A tryptophan on a helix, surrounded by acidic side chains, was the most distinctive residue of the site on the target, a bacterial DUF2695 domain-containing protein.

The target sequence was: MDEKQRKKELKKQLQLEQQRKFEESLPMSREQFIHLFDELDGCLEEQGCNHTNTLTVRILDDMKVTNKEEVIEWLREHGGYCDCEVLWNVEECFE

The starting binder, a nanobody, was: DVQLVESGGGLVQAGGSLRLSCAASGFTFSETVMYWGRQAPGKGREWVSGIWPKRGHKAYASSVKGRFTISRDNAKNTLYLQMNNLKPEDTALYYCARSITYRIGDYIRRRRHWGQGTQVTVSS

Structure prediction before any mutation:
């Protein structure tokens, strides 16, 4: 294995480790996040975004999420400061 | 086949303005949520603005609100972004995107499709 191929494999391993840490860091299940995004899309179509996280909080309450503060803080850390940003910045991390 | 072709980028001085266009084809543009996003060198993609088809709601990232205006012309299948009071921090590759929503079992999935982008460079 030449040096160029070795460096390529090391980079790939680092990327896989980062993805695994992301999955392990989730404050709720991937399925719960997908449900949140689906509900947000419908709500934003009907009501628009007022640059708050009001719809996100309401949806989490409806889902009976018990650690809402942790979820909201996690969302902000990943670019979700409002309902629209949760849908478009944060959902991209789950592709 | 779906195509999104961005144009209107360029080099502009801080405080200046540009109008970006996105020509869309291969889907029902008038029924589709459309977005603008951007990617600065060495950074991840950032959502900039979106526009919904049914009620016509518009939304903007906080970093561009009050300076950028999204609009659409359904007769021309064209999405626009009017950018005013540009700042060096706005320097990025700008791309338009659409969401495709589909169902797998009981779950709704979203997939994004975006164009190649148009470069905007704001000098100080």
């Amino acid at each position: 294995m030449d040096e160029k191929q070795r460096k390529k494999e090391l980079k790939k391993q680092l990327q896989l480790e980062q993805q695994r840490k992301f999955e392990e860091s989730l404050p709720m299940s991937r399925e719960q996040f997908i449900h949140l995004f689906d509900e947000l899309d419908g709500c934003l179509e009907e009501q628009g975004c007022n640059h708050t996280n009001t719809l996100t909080v309401r949806i989490l309450d409806d889902m009976k999420v018990t650690n809402k503060e942790e979820v909201i803080e996690w969302l902000r850390e990943h670019g979700g400061y409002c309902d629209c940003e949760v849908l478009w910045n944060v959902e991209e991390c789950f592709e | 086949d779906v195509q999104l072709v961005e144009s209107g980028g360029g080099l502009v001085q801080a405080g200046g303005s540009l109008r970006l266009s996105c020509a869309a084809s291969g889907f029902t543009f008038s029924e589709t949520v459309m977005y603008w996003g951007r990617q600065a060198p060495g950074k991840g993609r950032e959502w900039v603005s979106g526009i919904w088809p049914k009620r016509g709601h518009k939304a903007y990232a906080s970093s561009v609100k009050g300076r950028f205006t999204i609009s659409r012309d359904n007769a021309k299948n064209t999405l626009y972004l009017q950018m005013n009071n540009l700042k060096p921090e706005d320097t990025a590759l700008y791309y338009c995107a659409r969401s495709i929503t589909y169902r797998i079992g009981d779950y709704i999935r979203r997939r994004r499709h975006w164009g190649q982008g148009t470069q905007v460079t704001v000098s100080s």

All structures and outcomes described here came from computation, and none was measured experimentally. Residues are numbered sequentially along each chain, not by an antibody scheme. That tryptophan, W88, initially touched binder residues V33, Y35, W47, W52 and R112.

The first candidate combined Y35I in CDR1 with W52Y in CDR2. Binder Y35 had rested against target W88, and W52 against L44, E45, C84 and W88. The pair was predicted to weaken binding greatly relative to the start. No reliable pose emerged, and the effects of the two replacements could not be separated.

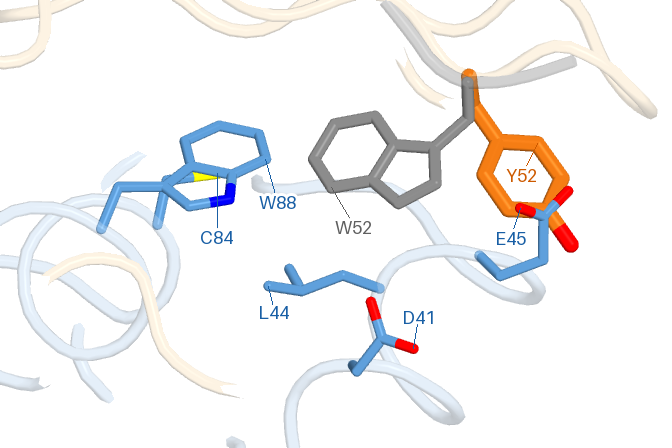
W52Y is overlaid on the earlier pose near target L44, E45 and W88, with the old side chain gray, the new one orange and target residues blue. The close-ups each come from a single predicted structure, whose polar contacts are dashed; the discussion ignores those that don't recur across predictions.

In CDR3, R110Y and R112L replaced arginines that formed salt bridges, the former with target D41 and E91, the latter with E91 and E92. Affinity was expected to fall sharply. The binder could not be placed with confidence, plausibly because two positive charges facing an acidic surface had gone.

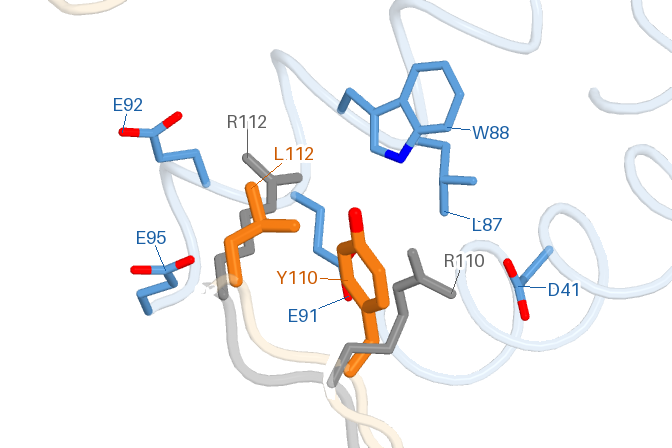
R110Y and R112L are overlaid on the earlier pose beside target D41, W88, E91 and E92.

I108N changed a CDR3 isoleucine that lay against target D38. It was predicted to strengthen binding and became the running best. N108 made a backbone hydrogen bond to D38, binder Y107 gained contact with target H35 and D38, and binder S62 bonded to E85, while binder K54 left E45. A polar amide probably suited the neighbouring carboxylate better than a hydrocarbon did.

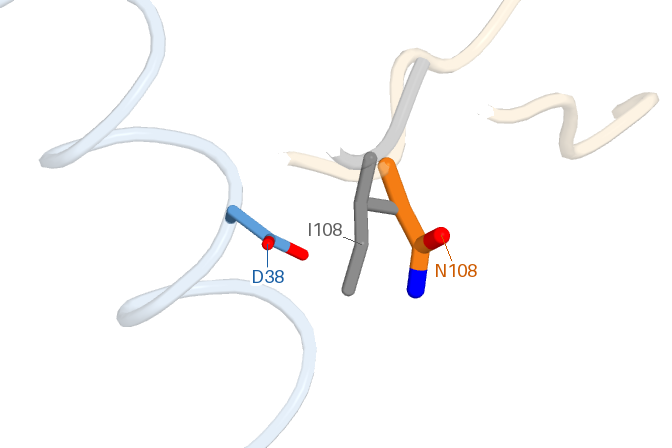
I108N is shown beside target D38.

W52Y was then paired with R55K. In the running best, W52 touched target L44, E45 and W88, and R55 formed a salt bridge with E46. This candidate was expected to enhance affinity, and both replacements were carried forward. K55 kept the salt bridge, while Y52 kept the packing and added a hydrogen bond to target D41, as a ring bearing a hydroxyl can. Neither replacement was isolated, but the tolerance of tyrosine here cast suspicion on Y35I in the first candidate.

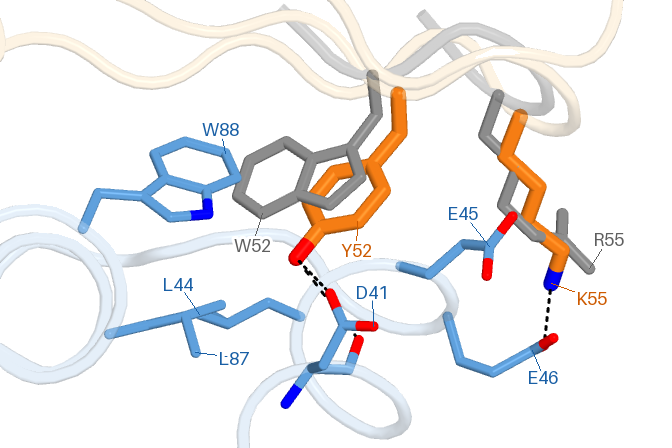
W52Y and R55K are shown with target D41, L44, E45, E46 and W88.

Y52H and A59V altered that tyrosine and a CDR2 alanine resting on target C84. Much weaker binding was predicted, with no dependable pose. The smaller histidine may have failed to span D41 and W88, or the branched valine may have crowded C84.

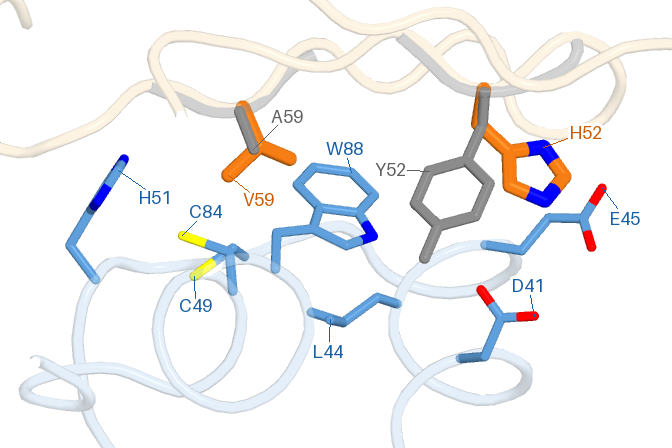
Y52H and A59V are overlaid on the earlier pose near target D41, C84 and W88.

Another candidate carried G50M, D106R and R112W. Binder G50 had no consistent contact, D106 only grazed target D38, and R112 now bonded to the W88 backbone and paired with E95. Together they were expected to reduce affinity markedly. Although M50 reached C84 and W88, W112 merely brushed L87, binder Y52 lost W88, and hydrogen bonds to target E85 and N89 disappeared. The added packing apparently could not repay these losses.

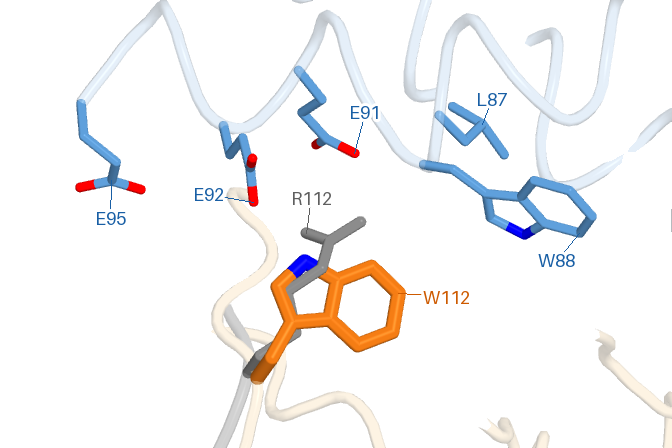
R112W is shown among target L87, W88, E92 and E95.

H57E replaced a CDR2 histidine that hydrogen-bonded to the backbone of target E46 and lay along Q47 and G48. This change alone was predicted to weaken binding greatly. E57 kept only a glancing contact with G48, and binder K55 traded its packing on E46 for a bond to that backbone. Glutamate probably fitted poorly because it lacked the ring and brought negative charge to an acidic stretch.

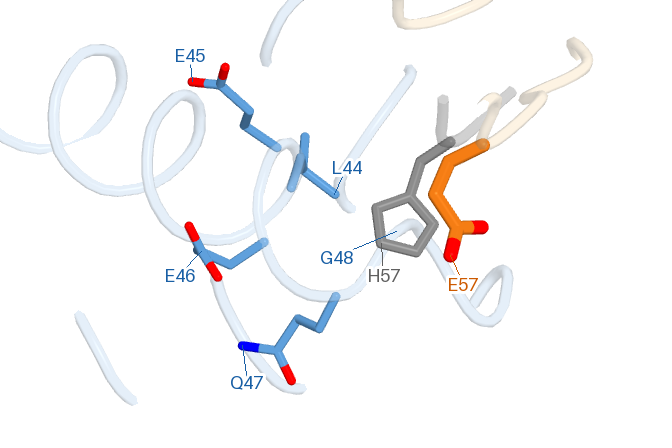
H57E is shown beside target E46, Q47 and G48.

Y52N exchanged the tyrosine that bonded to target D41 and touched L44, E45 and W88. A large loss of affinity was expected, and no convincing pose was found. Since asparagine can also form hydrogen bonds, the result suggested that the position needed the reach and surface of a large ring.

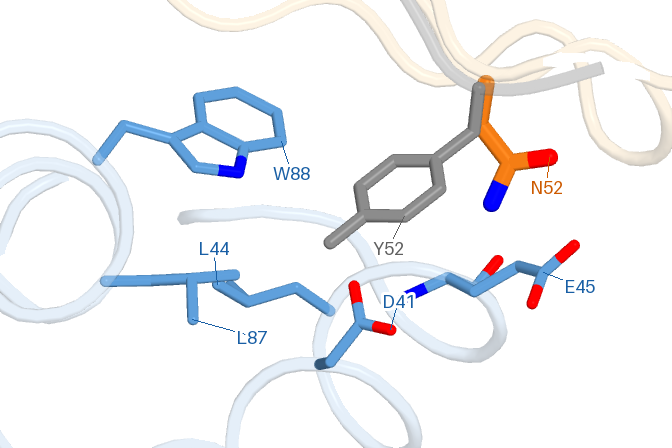
Y52N is overlaid on the earlier pose near target D41, L44, E45 and W88.

G50L came with R110L. The glycine had no regular partner, whereas R110 by then formed salt bridges with target D38, D41 and E91. The prediction was for far weaker binding. L50 found no lasting contact; L110 touched D41 and made a backbone hydrogen bond to E91 but could form no salt bridges. Binder Y52 also lost W88. The missing charge was a likely cause, although G50L may have contributed.

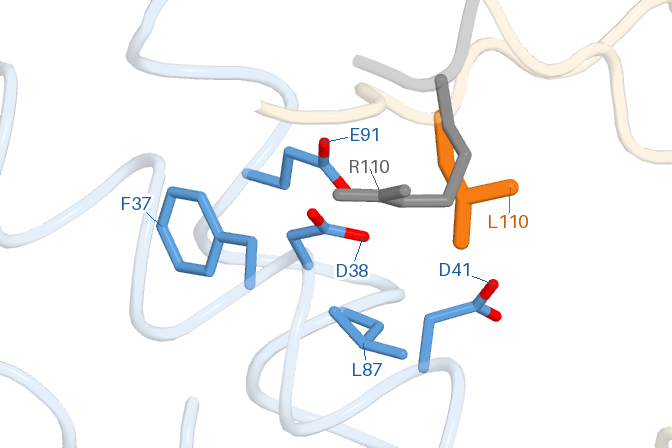
R110L is shown with target D38, D41, L87 and E91.

R109G removed a CDR3 side chain that leaned on target I34 and bonded to the backbone of F94. It was expected to reduce affinity severely. With no trustworthy pose the cause remained uncertain, but glycine offers nothing to pack against I34 and may have loosened the loop.

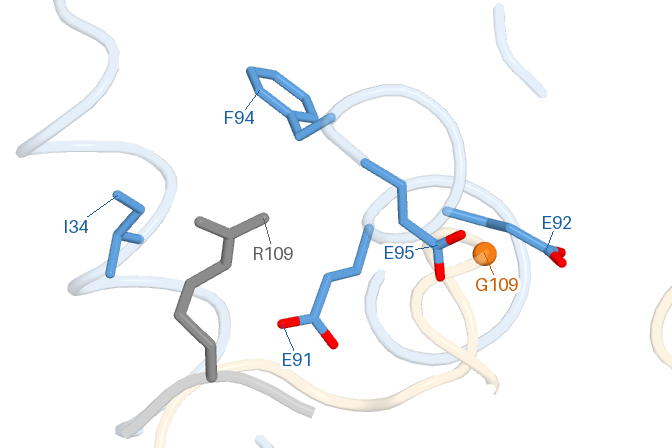
R109G is overlaid on the earlier pose near target I34 and F94.

Y35E, N108W and R110I changed the binder's contacts with, respectively, target W88, D38, and the cluster of D38, D41 and E91. Binding was predicted to weaken substantially, and the complex could not be modelled reliably. The loss of a ring, the added bulk or the more negative charge could each have been responsible.

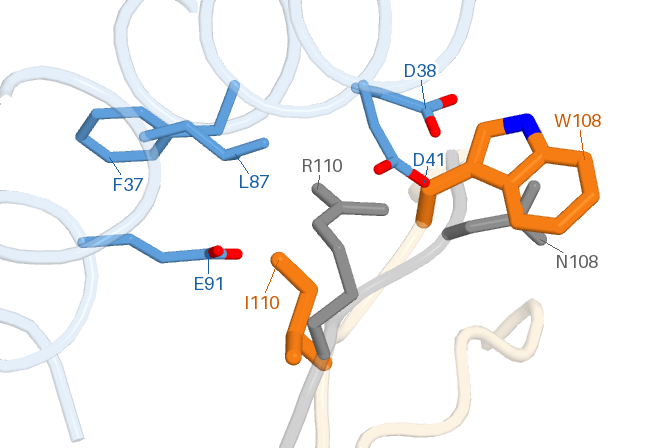
R110I and N108W are overlaid on the earlier pose beside target D38, D41 and E91.

R112T replaced the arginine that linked the target's W88 backbone and E95. Expected affinity dropped steeply, and no credible pose remained. Threonine is short and uncharged, so this single replacement pointed to a need for length, positive charge or both.

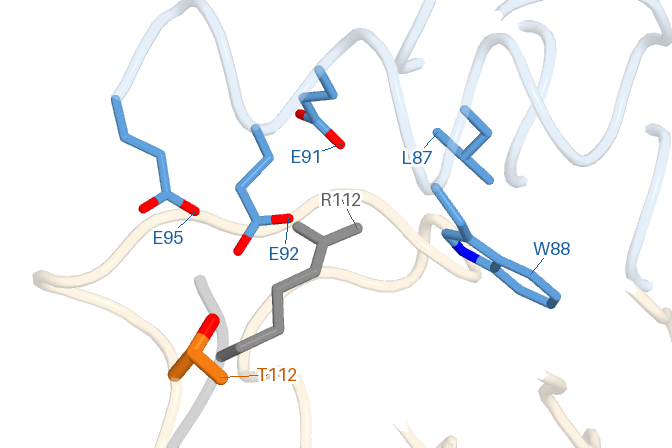
R112T is overlaid on the earlier pose near target W88, E92 and E95.

I104V, R109Q and R112K were introduced together in CDR3. I104 had no persistent contact, R109 touched target I34 and F94, and R112 engaged W88 and E95. The combination was predicted to strengthen binding and became the running best. V104 still had no stable partner, Q109 retained I34, and K112 kept the W88 backbone bond while pairing with E92. Binder R110 gained a backbone bond to E91, and R111 settled against E95. No single replacement could be credited, but charge appeared dispensable at 109, and lysine seemed to meet the needs of 112.

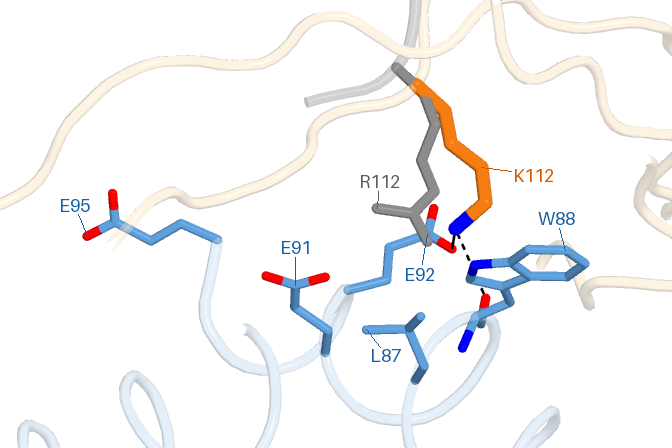
R112K is shown with target W88, E91, E92 and E95.

A59W changed the alanine that now touched both target C84 and W88. It was expected to reduce affinity greatly. W59 touched the same residues, but framework W47 lost target C84 and E85, and S62 lost its backbone bond to E85. The large indole probably displaced its neighbours.

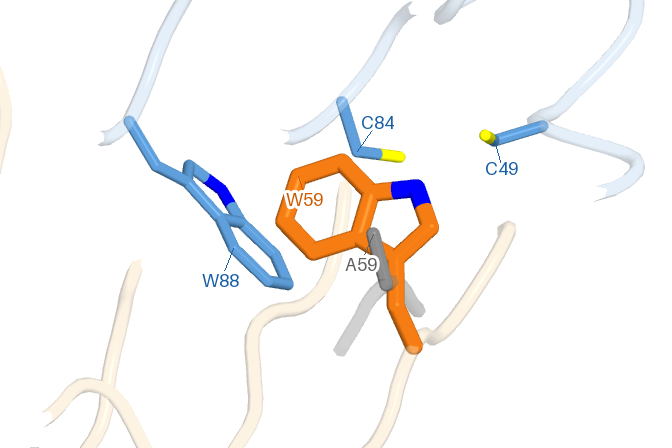
A59W is shown beside target C49, C84 and W88.

G50K and Y52I replaced a glycine that just grazed target W88 and the tyrosine contacting D41, L44, E45 and W88. Predicted binding was much weaker, and the pose was unresolved. Isoleucine has neither ring nor hydroxyl, and lysine may have been hard to accommodate beside W88.

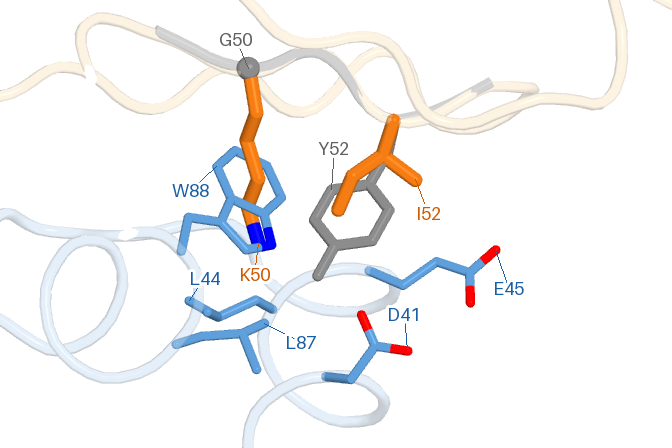
Y52I and G50K are overlaid on the earlier pose near target D41, L44, E45 and W88.

H57D altered the histidine lying along target E46, Q47 and G48. It was predicted to weaken binding severely. No secure pose was obtained, but the agreement with H57E suggested that an acid could not stand in for histidine here.

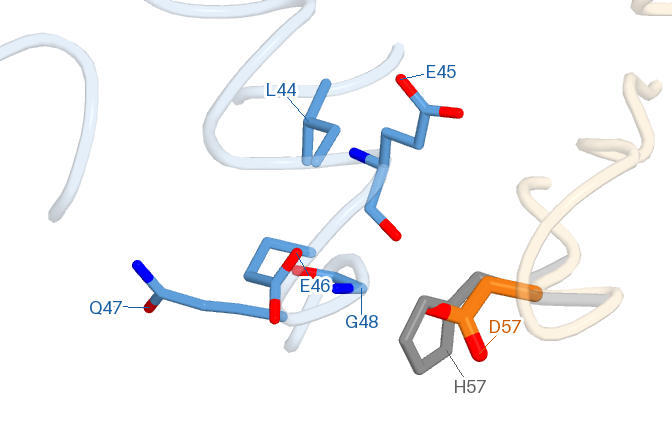
H57D is overlaid on the earlier pose beside target E46, Q47 and G48.

The best design overall carried W52Y, R55K, I104V, N108 from I108N, R109Q and R112K. It was predicted to bind far more strongly than the start, although its modelled interface was only moderately confident.

Its sequence was: DVQLVESGGGLVQAGGSLRLSCAASGFTFSETVMYWGRQAPGKGREWVSGIYPKKGHKAYASSVKGRFTISRDNAKNTLYLQMNNLKPEDTALYYCARSITYRVGDYNQRRKHWGQGTQVTVSS

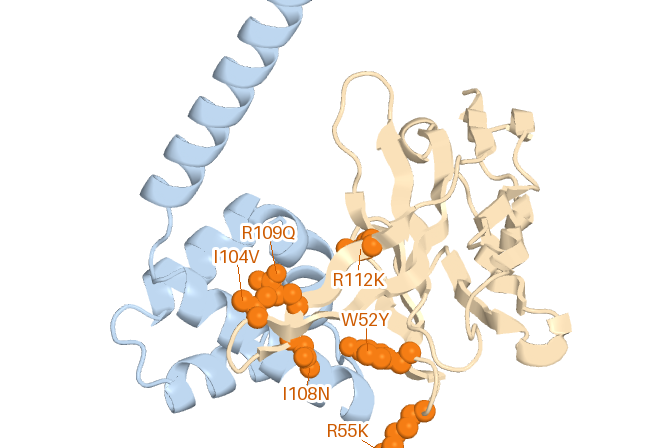
The whole final complex is shown with the target pale blue, the binder pale orange and the side chains that differ from the start as orange spheres.

The predictions favoured a binder that surrounded target W88 with aromatic residues, Y35, W47 and Y52, the last also bonding to D41. They favoured long, positive side chains opposite the acids: R110 against D38, D41 and E91, and lysine or arginine at 55 and 112. Histidine suited position 57, asparagine suited 108, and 109 appeared to need a side chain able to reach target I34. The changes to avoid were acids at 57, a small residue at 52, great bulk at 59, glycine at 109 and loss of charge at 112. Removing the charge at 110 or enlarging G50 was also disfavoured, although each was tried only alongside other replacements.